# Fitting a helical minibinder to an Ecp2 domain

How does a small protein hold a surface where greasy side chains lie among acids, amides and exposed loop backbone? Covering nonpolar atoms is generally favorable, but each polar group buried along with them gives up water and needs a new partner. This is the problem posed by our target, an Ecp2 effector protein domain-containing protein from Pleosporineae.

Target sequence: MRYINVLAFTAAVSAIDIRGHDESHCRGNYVTWTNAQPDTCYGYNNGISYAFSFVAIPTNWAIQTRIYEGGQCSRESWTARSLGRDNICMGAEVNNRLYTGAGYGFNGKKRSEGVSSDSQDCVKPDLLTMADGQTYALEGIDEAELKTMFEYAFNGTTANEMPTAFDKHITQQ

Starting minibinder, 65 residues: GYYGDYYSREMKEMMYRIKRNYLKRLEKRLEDARRRGEDDSEEGQALKREIRQLEKNIREIAAEL

Predicted complex (target, then binder):
């Protein structure tokens, strides 16, 4: 049935995920921005990461990944090129510095610095994943509860140590 | 300093806590390696280097709080 093949291409909506990790080398607990779009700032005020990973990159894409410091996407720190890789971990090679934002763009296109680089409304993460795989959906959670969840998750807390008040947010990966 | 020029006091305090918590985890991993007799292995040596660097970075940010 050849007409079904059209749906397969729509299912491959070639969106990468960006993750912000609480350890170097993209280890530990992490937040996720699912379906990350190019030339967009991904960051949040409570989201300080040791490393950012860019995952599920289509190997036929040619993108530049970017991580930022100074608050959200205010100051570009490092860039990398995908070069056929399906994942990139950034921050592993820099002296335990912390980063505040991430983004990516296709090679040969202008960066969004002049269009969206000043945005204080960087896209907030939609998942929090503990190192053992337990995942929370963050959509719709008010800022005070989010701050509390992140304080637990990024203070070395394991999944079984998270307050049970957050169990209503647990989701399947 | 680097941190004072780029980060609010609230952000610097959060960065300090994140680094302290990471240090605790690395110290536990090194102690676990010591119990296995592996603290002088490649893993153990990498942990020791990372801990020393992190301790330095913690002192740097603490000086700006």
């Amino acid at each position: 049935m050849r007409y079904i093949n059209v749906l397969a291409f729509t299912a491959a909506v070639s969106a990468i995920d960006i993750r912000g990790h609480d350890e170097s080398h993209c280890r530990g607990n992490y937040v996720t921005w699912t379906n990350a779009q190019p030339d967009t700032c991904y960051g949040y005020n409570n989201g300080i990461s040791y490393a950012f990973s860019f995952v599920a990159i289509p190997t036929n894409w040619a993108i530049q990944t970017r991580i930022y410091e100074g608050g959200q996407c205010s100051r570009e720190s490092w860039t990398a090129r995908s070069l056929g890789r399906d994942n990139i971990c950034m921050g592993a090679e820099v002296n335990n510095r912390l980063y505040t934002g991430a983004g990516y763009g296709f090679n040969g296109k202008k960066r969004s610095e002049g269009v969206s680089s000043d945005s204080q409304d960087c896209v907030k993460p939609d998942l929090l994943t503990m190192a053992d795989g337990q995942t929370y959906a963050l959509e719709g959670i008010d800022e005070a509860e989010l701050k509390t969840m992140f304080e637990y998750a990024f203070n070395g807390t394991t999944a079984n140590e998270m307050p049970t008040a957050f169990d209503k947010h647990i989701t399947q990966q | 300093g680097y941190y004072g020029d780029y980060y609010s006091r609230e952000m610097k305090e959060m960065m300090y806590r994140i680094k302290r918590n990471y240090l605790k985890r690395l110290e536990k991993r090194l102690e676990d390696a010591r119990r296995r007799g592996e603290d002088d292995s490649e893993e153990g040596q990498a942990l020791k280097r990372e801990i020393r660097q992190l301790e330095k970075n913690i002192r740097e940010i603490a000086a700006e709080l």

All structures and binding effects described here come from computation, and none has been measured.

The binder begins with a loop that lies against target E69, G70 and R75. Its helix 1 crosses target I48, L98 and Y50 to reach the acidic target residues D22 and E23, while its helix 2 passes target S24 and N95. Each variant is compared with the reference, meaning the best design so far.

## Helix 1 and the neighboring face of helix 2

Given Y22F, the variant is expected to surpass the starting design in binding. Binder Y22 rests against target E23 and Y50 and hydrogen-bonds to target S24 and R27. Phenylalanine gives up those bonds but keeps a ring against E23, S24 and Y50. Perhaps the hydroxyl does not repay the cost of leaving water. Y22F is carried forward.

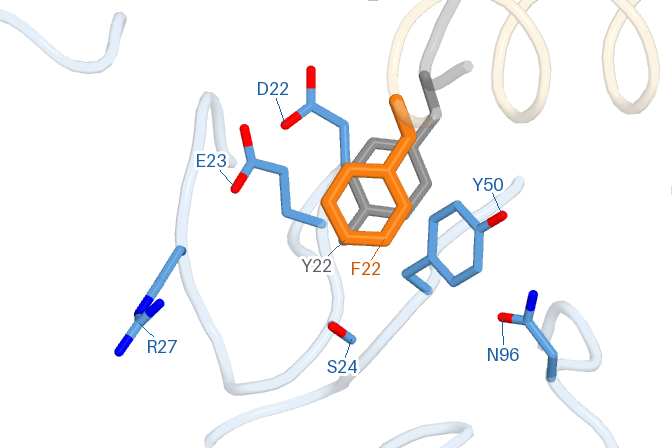
Y22F among target D22, E23, S24, R27 and Y50, with the old side chain gray, the new one orange and target residues blue. Only one of the repeated predictions is pictured each time, with dashes for its possible hydrogen bonds; some don't hold up in repeat predictions, and the text doesn't count them.

For E10W+F22V+N57Y, the computed outcome is strongly negative for binding. In the reference, binder E10 forms a salt bridge with target K147, F22 lies against target Y50, and N57 bonds to the backbone of target N95. The variant has no reliably modelled placement, so the lost charge, the missing ring and the added bulk all remain possible causes.

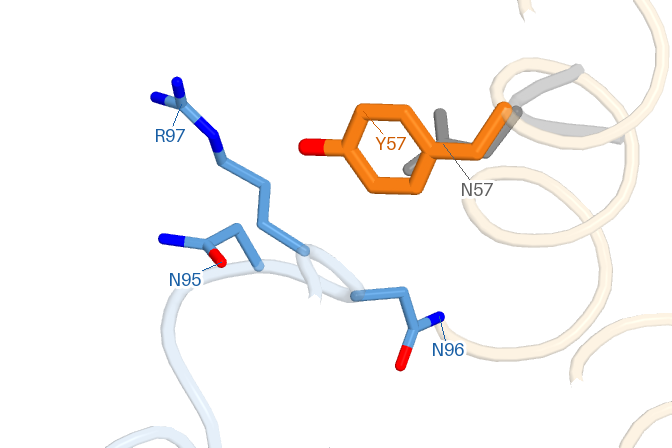
The N57Y swap beside target N95, N96 and R97.

In terms of predicted binding, E10M+N21I+K24G is a long step backward. The swaps remove the acid that pairs with target K147 and the amide that bonds to the backbone of target N155. Binder K24 has no lasting target contact, but glycine there could destabilize the helix. With no dependable structure for this complex, these explanations are tentative.

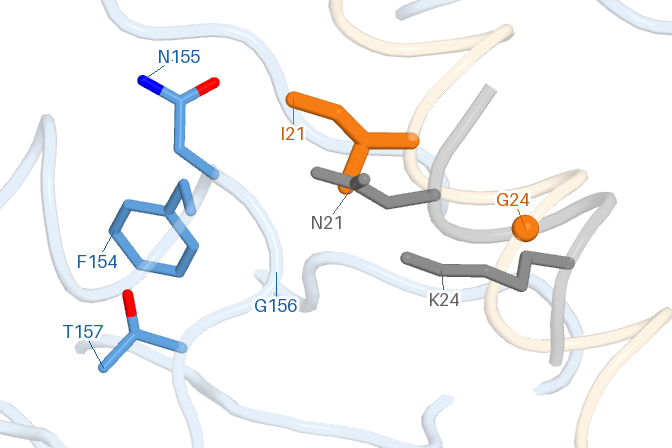
N21I and K24G near target F154, N155, G156 and T157.

For K19M+D40N+L54V, the prediction is better binding. Binder K19 touches target Y50 and L98 and bonds to the backbone of target N96. Methionine keeps the L98 contact without bringing a charge, which plausibly suits this nonpolar patch. Binder V54 meets N96 as leucine does, and position 40 makes no steady contact in either form. No single swap can take the credit, and all three enter the reference.

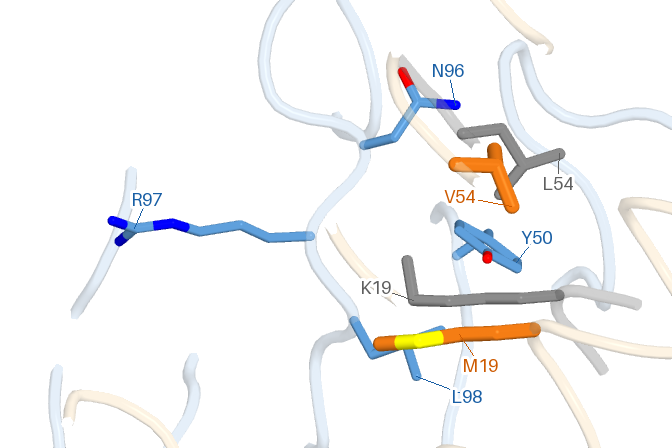
K19M and L54V with target Y50, N96, R97 and L98.

The change N57W loosens the binder's predicted hold. Asparagine bonds to the backbone of target N95 and N96. Tryptophan keeps the N96 bond and reaches target Y50 and A92, but binder E50 loses its bond to N96 and binder Q53 leaves N95. The large ring may disturb its neighbors more than its own contacts are worth.

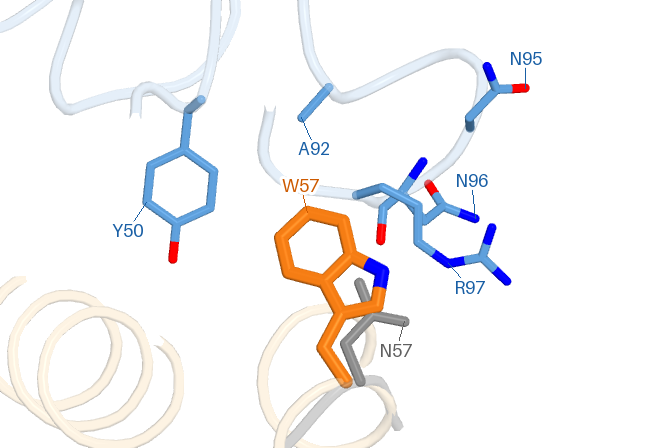
N57W among target Y50, A92, N95, N96 and R97.

F22R seems, in the model, to diminish affinity. Arginine still lies against target Y50 and adds a hydrogen bond to target N96, but it lacks the ring's contacts with target E23 and S24. It forms no salt bridge despite the nearby acids, suggesting that this spot suits a flat, nonpolar group better than a charge.

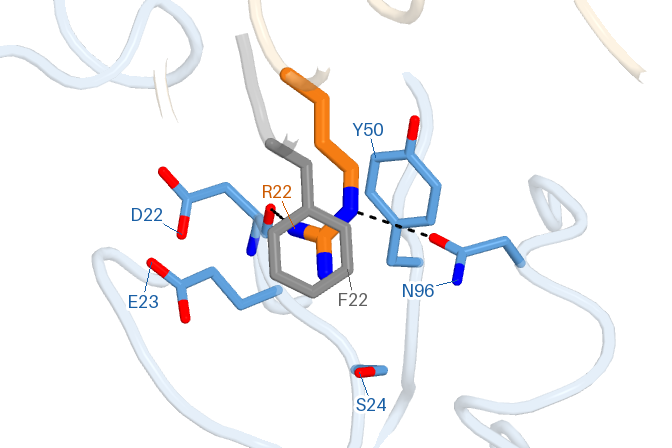
F22R with target D22, E23, S24, Y50 and N96.

Given M15W, the variant is expected to fall far short of the reference in binding. Both side chains touch target I48 and L98, so the difference appears nearby: binder M14 loses target N46 and I48, and binder Y6 loses target R75. A rigid indole may fit poorly where flexible methionine can adapt, shifting the surrounding interface.

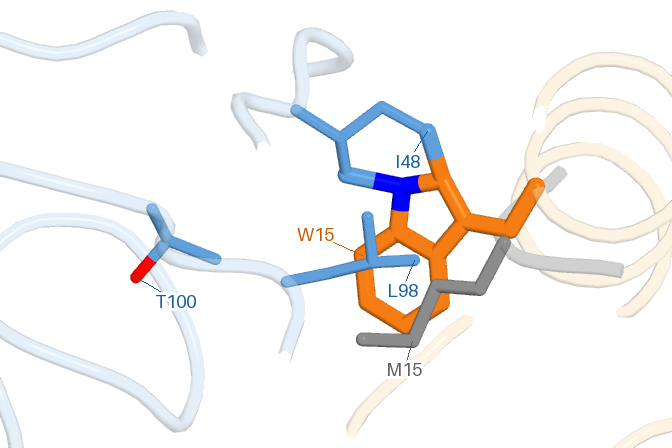
M15W beside target I48, L98 and T100.

## The opening loop and the polar borders

The computed outcome of Y6P+Y7K+N21R+E50L is strongly negative for binding. In the reference, the binder's tyrosines meet target R75, G70 and T100, its N21 bonds to target F154 and N155, and its E50 bonds to target S24 and N96. Several regions change at once, and the variant cannot be placed with confidence, so the loss has no identifiable single source.

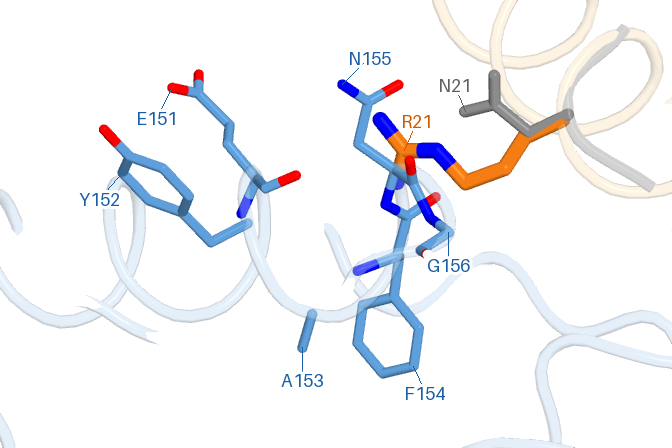
N21R, with the variant laid onto the earlier design's pose, near target E151, F154, N155 and G156.

For modelled binding, Y7R+M14D+E50I+V54I is a large step backward. Binder M14 lies against target N46 and I48, where an aspartate would probably be costly to bury. The other swaps remove the ring beside target G70, take away hydrogen bonds to target S24 and N96, and enlarge binder position 54. No trustworthy pose emerges to distinguish these effects.

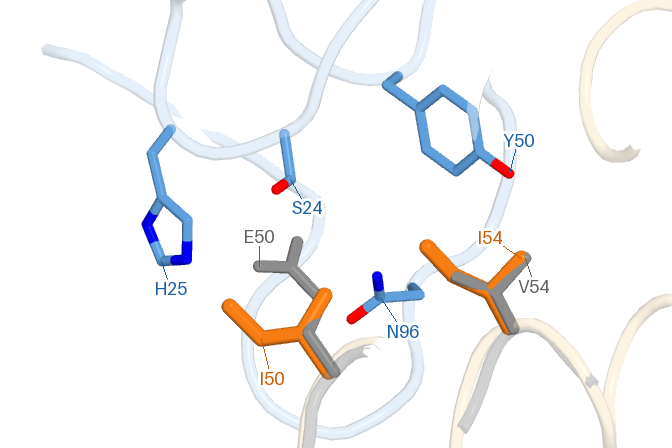
E50I and V54I, with the variant laid onto the earlier design's pose, near target S24, H25, Y50 and N96.

With Y6S+Y7L+R25I, the predicted hold becomes much looser. Binder S6 bonds to the backbone of target G70 but gives up target R75, while L7 touches G70 without tyrosine's hydrogen bond or its reach to target T100. Binder I25 still meets target E23 but cannot replace arginine's salt bridges to target D22 and E23. Lost charge pairing is a likely contributor, though it is not isolated here.

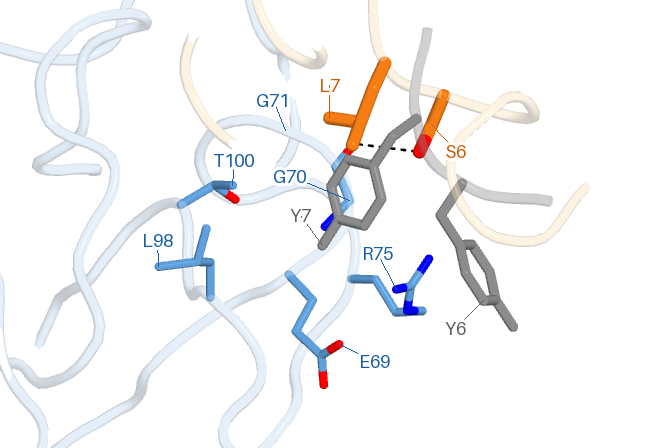
Y6S and Y7L beside target E69, G70, R75 and T100.

M14L+F22Q+R25Y appears to diminish computed affinity sharply. Binder L14 retains target I48, and Q22 retains target Y50 while bonding to target S24. Binder Y25 bonds to target R27 in place of the salt bridges to the acidic pair, and binder R29 also loses its bridge to target E23. The new hydrogen bonds seem a poor exchange for charge pairing and the phenylalanine ring.

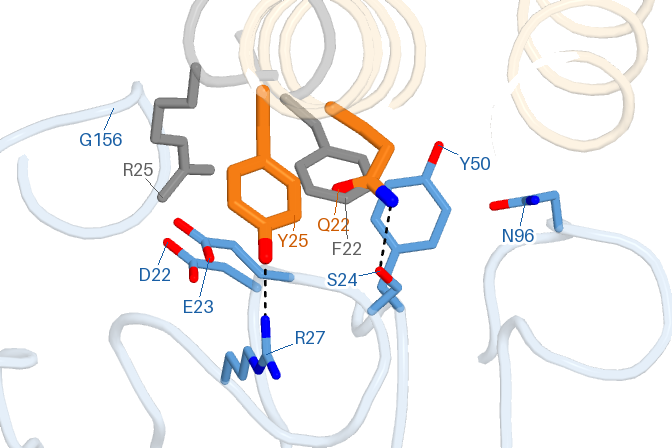
F22Q and R25Y among target D22, E23, S24, R27 and Y50.

Given R25W alone, binding is expected to fall far below that of the reference. Arginine pairs with target D22 and E23, whereas tryptophan only grazes target R27. Hydrogen bonds from binder N21 to target F154 and from binder E50 to target S24 also disappear. This swap isolates position 25 and supports the inference that the acidic pair needs a long, positive partner.

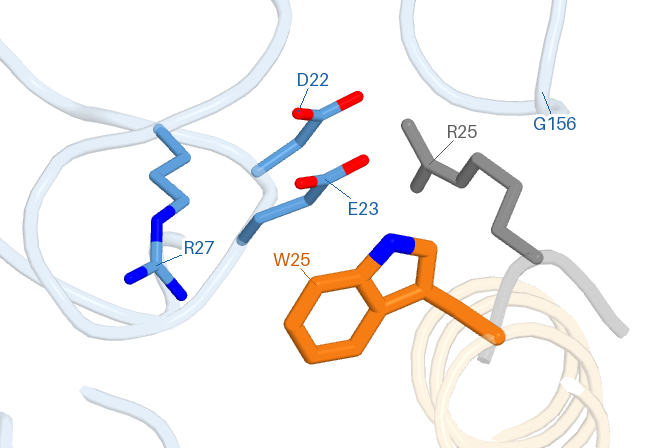
R25W near target D22, E23, R27 and G156.

## The rim of the interface and the outer surface

Computed against the reference, Y2R is positive for binding. Tyrosine bonds to target E69 and leans on target E69 and R97. Arginine loses these contacts and sits near the like charge of R97, so its own surroundings do not explain the gain. Elsewhere, binder E10 and M11 pick up target N46 as M14 loses it, which may reflect a small shift of helix 1. Y2R joins the reference.

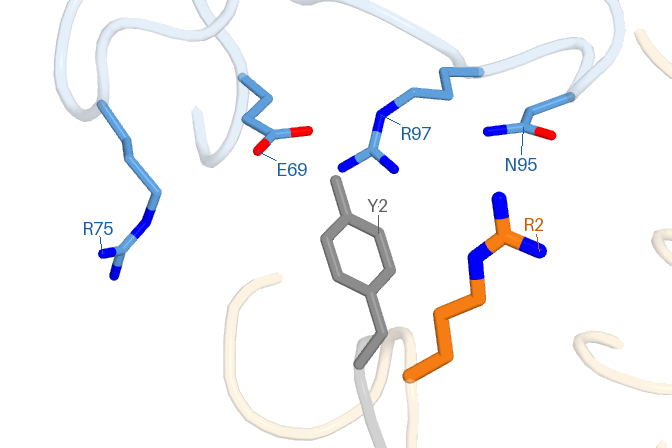
Y2R with target E69, R75, N95 and R97.

In terms of predicted binding, Q45R is neither a gain nor a loss. This helix 2 position has no persistent target contact as either glutamine or arginine, so the added charge has no evident partner. The reference keeps Q45.

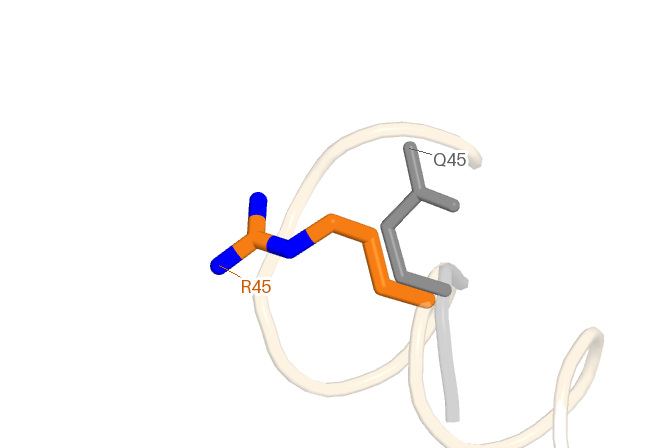
Q45R, with no target residue close enough to be drawn.

For V54L, the call is worse predicted binding. Valine on helix 2 only brushes target Y50 and N96, while leucine settles against target V94, as does binder E50. The added contacts do not explain the decline. This reversal does, however, isolate a preference for valine, suggesting that L54V contributes to the earlier three-swap gain.

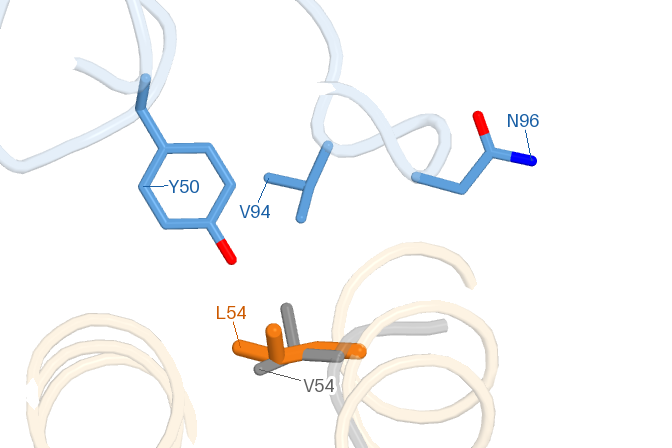
V54L beside target Y50, V94 and N96.

## From the opening loop along helix 1

The change Y6L+M14L+Q45R+R52A tightens the predicted hold. Binder L6 touches target E69 and G70 as well as R75, tyrosine's partner. Binder L14 sits against target N46 and I48, where methionine only skims target I48 and E151. Binder positions 45 and 52 make no steady contact before or after. Better packing by the leucines is a reasonable inference, though neither is tested alone, and all four swaps are carried forward.

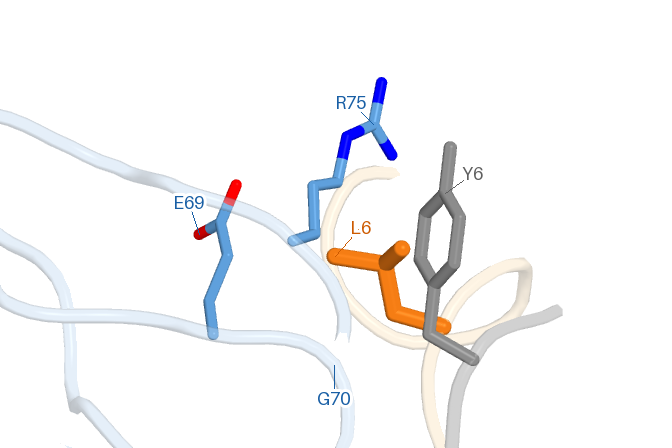
Y6L with target E69, G70 and R75.

R2Y+L14M+E27K+V54L seems to reduce modelled affinity. In this reference, binder R2 bonds to the backbone of target N96 and lies against target R97; tyrosine keeps R97 but bonds to target E69 instead. Binder M14 has only a glancing contact with target I48, L54 makes marginal contacts, and position 27 has no steady partner. The decline agrees with the single swaps at positions 2 and 54, although the shares cannot be separated.

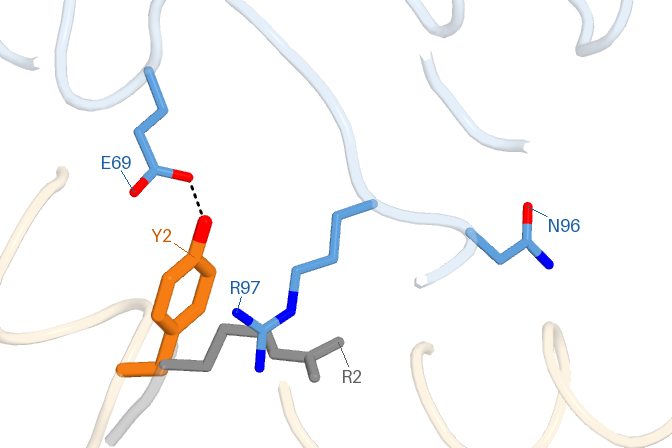
R2Y near target E69, N96 and R97.

Given R17Q, the variant is expected to roughly equal the reference in binding. Arginine on helix 1 scarcely reaches target N155, while glutamine rests against it and forms a hydrogen bond. That bond may simply replace similar bonds to water. The reference keeps R17.

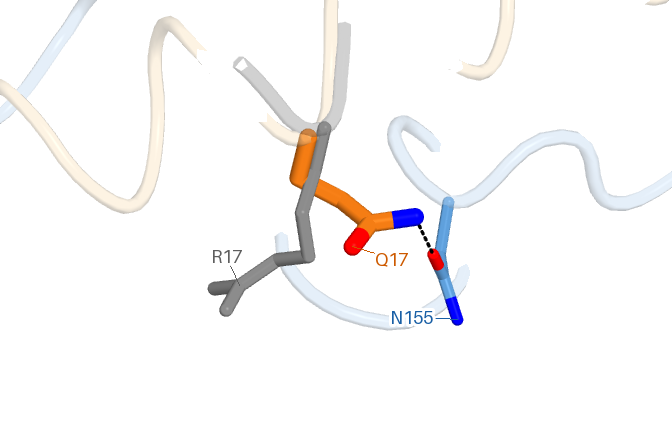
R17Q beside target N155.

## The whole interface

The best design overall carries Y2R+Y6L+M14L+K19M+Y22F+D40N+Q45R+R52A+L54V. It is predicted to bind far better than the starting design, and its interface is modelled with confidence.

Final sequence: GRYGDLYSREMKELMYRIMRNFLKRLEKRLEDARRRGEDNSEEGRALKREIAQVEKNIREIAAEL

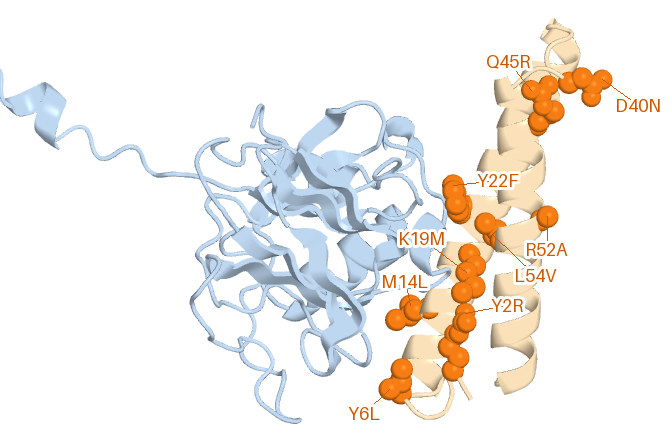
The whole final complex, with the target pale blue, the binder pale orange and side chains that differ from the start shown as orange spheres.

The predictions favor a nonpolar stripe along helix 1. Binder M11, L14, M15, I18 and M19 together cover target N46, I48, Y50 and L98, and binder F22 extends the stripe to target E23 and S24. Phenylalanine is preferred there over tyrosine or arginine. Beyond the stripe, the target calls for positive charge: binder R25 pairs with target D22 and E23, supported by binder R29.

Around this center, the favored design keeps polar side chains, with binder N21 bonding to the backbone of target F154, binder E50 to target S24, and binder Q53 and N57 to target N96. In the binder's loop, L6 and Y7 cover the region around target G70. Arginine at binder position 2 and valine at 54 are also preferred, for reasons the contacts leave unclear.

The predictions argue against tryptophan at binder positions 15, 25 and 57, and against removing the charge at 25. Less certainly, because they occur only alongside other swaps, an acid at 14, glycine at 24 and replacements for E10, N21 or E50 are also best avoided. An added contact is worth pursuing on this surface chiefly when it leaves the neighboring packing and charge pairs in place.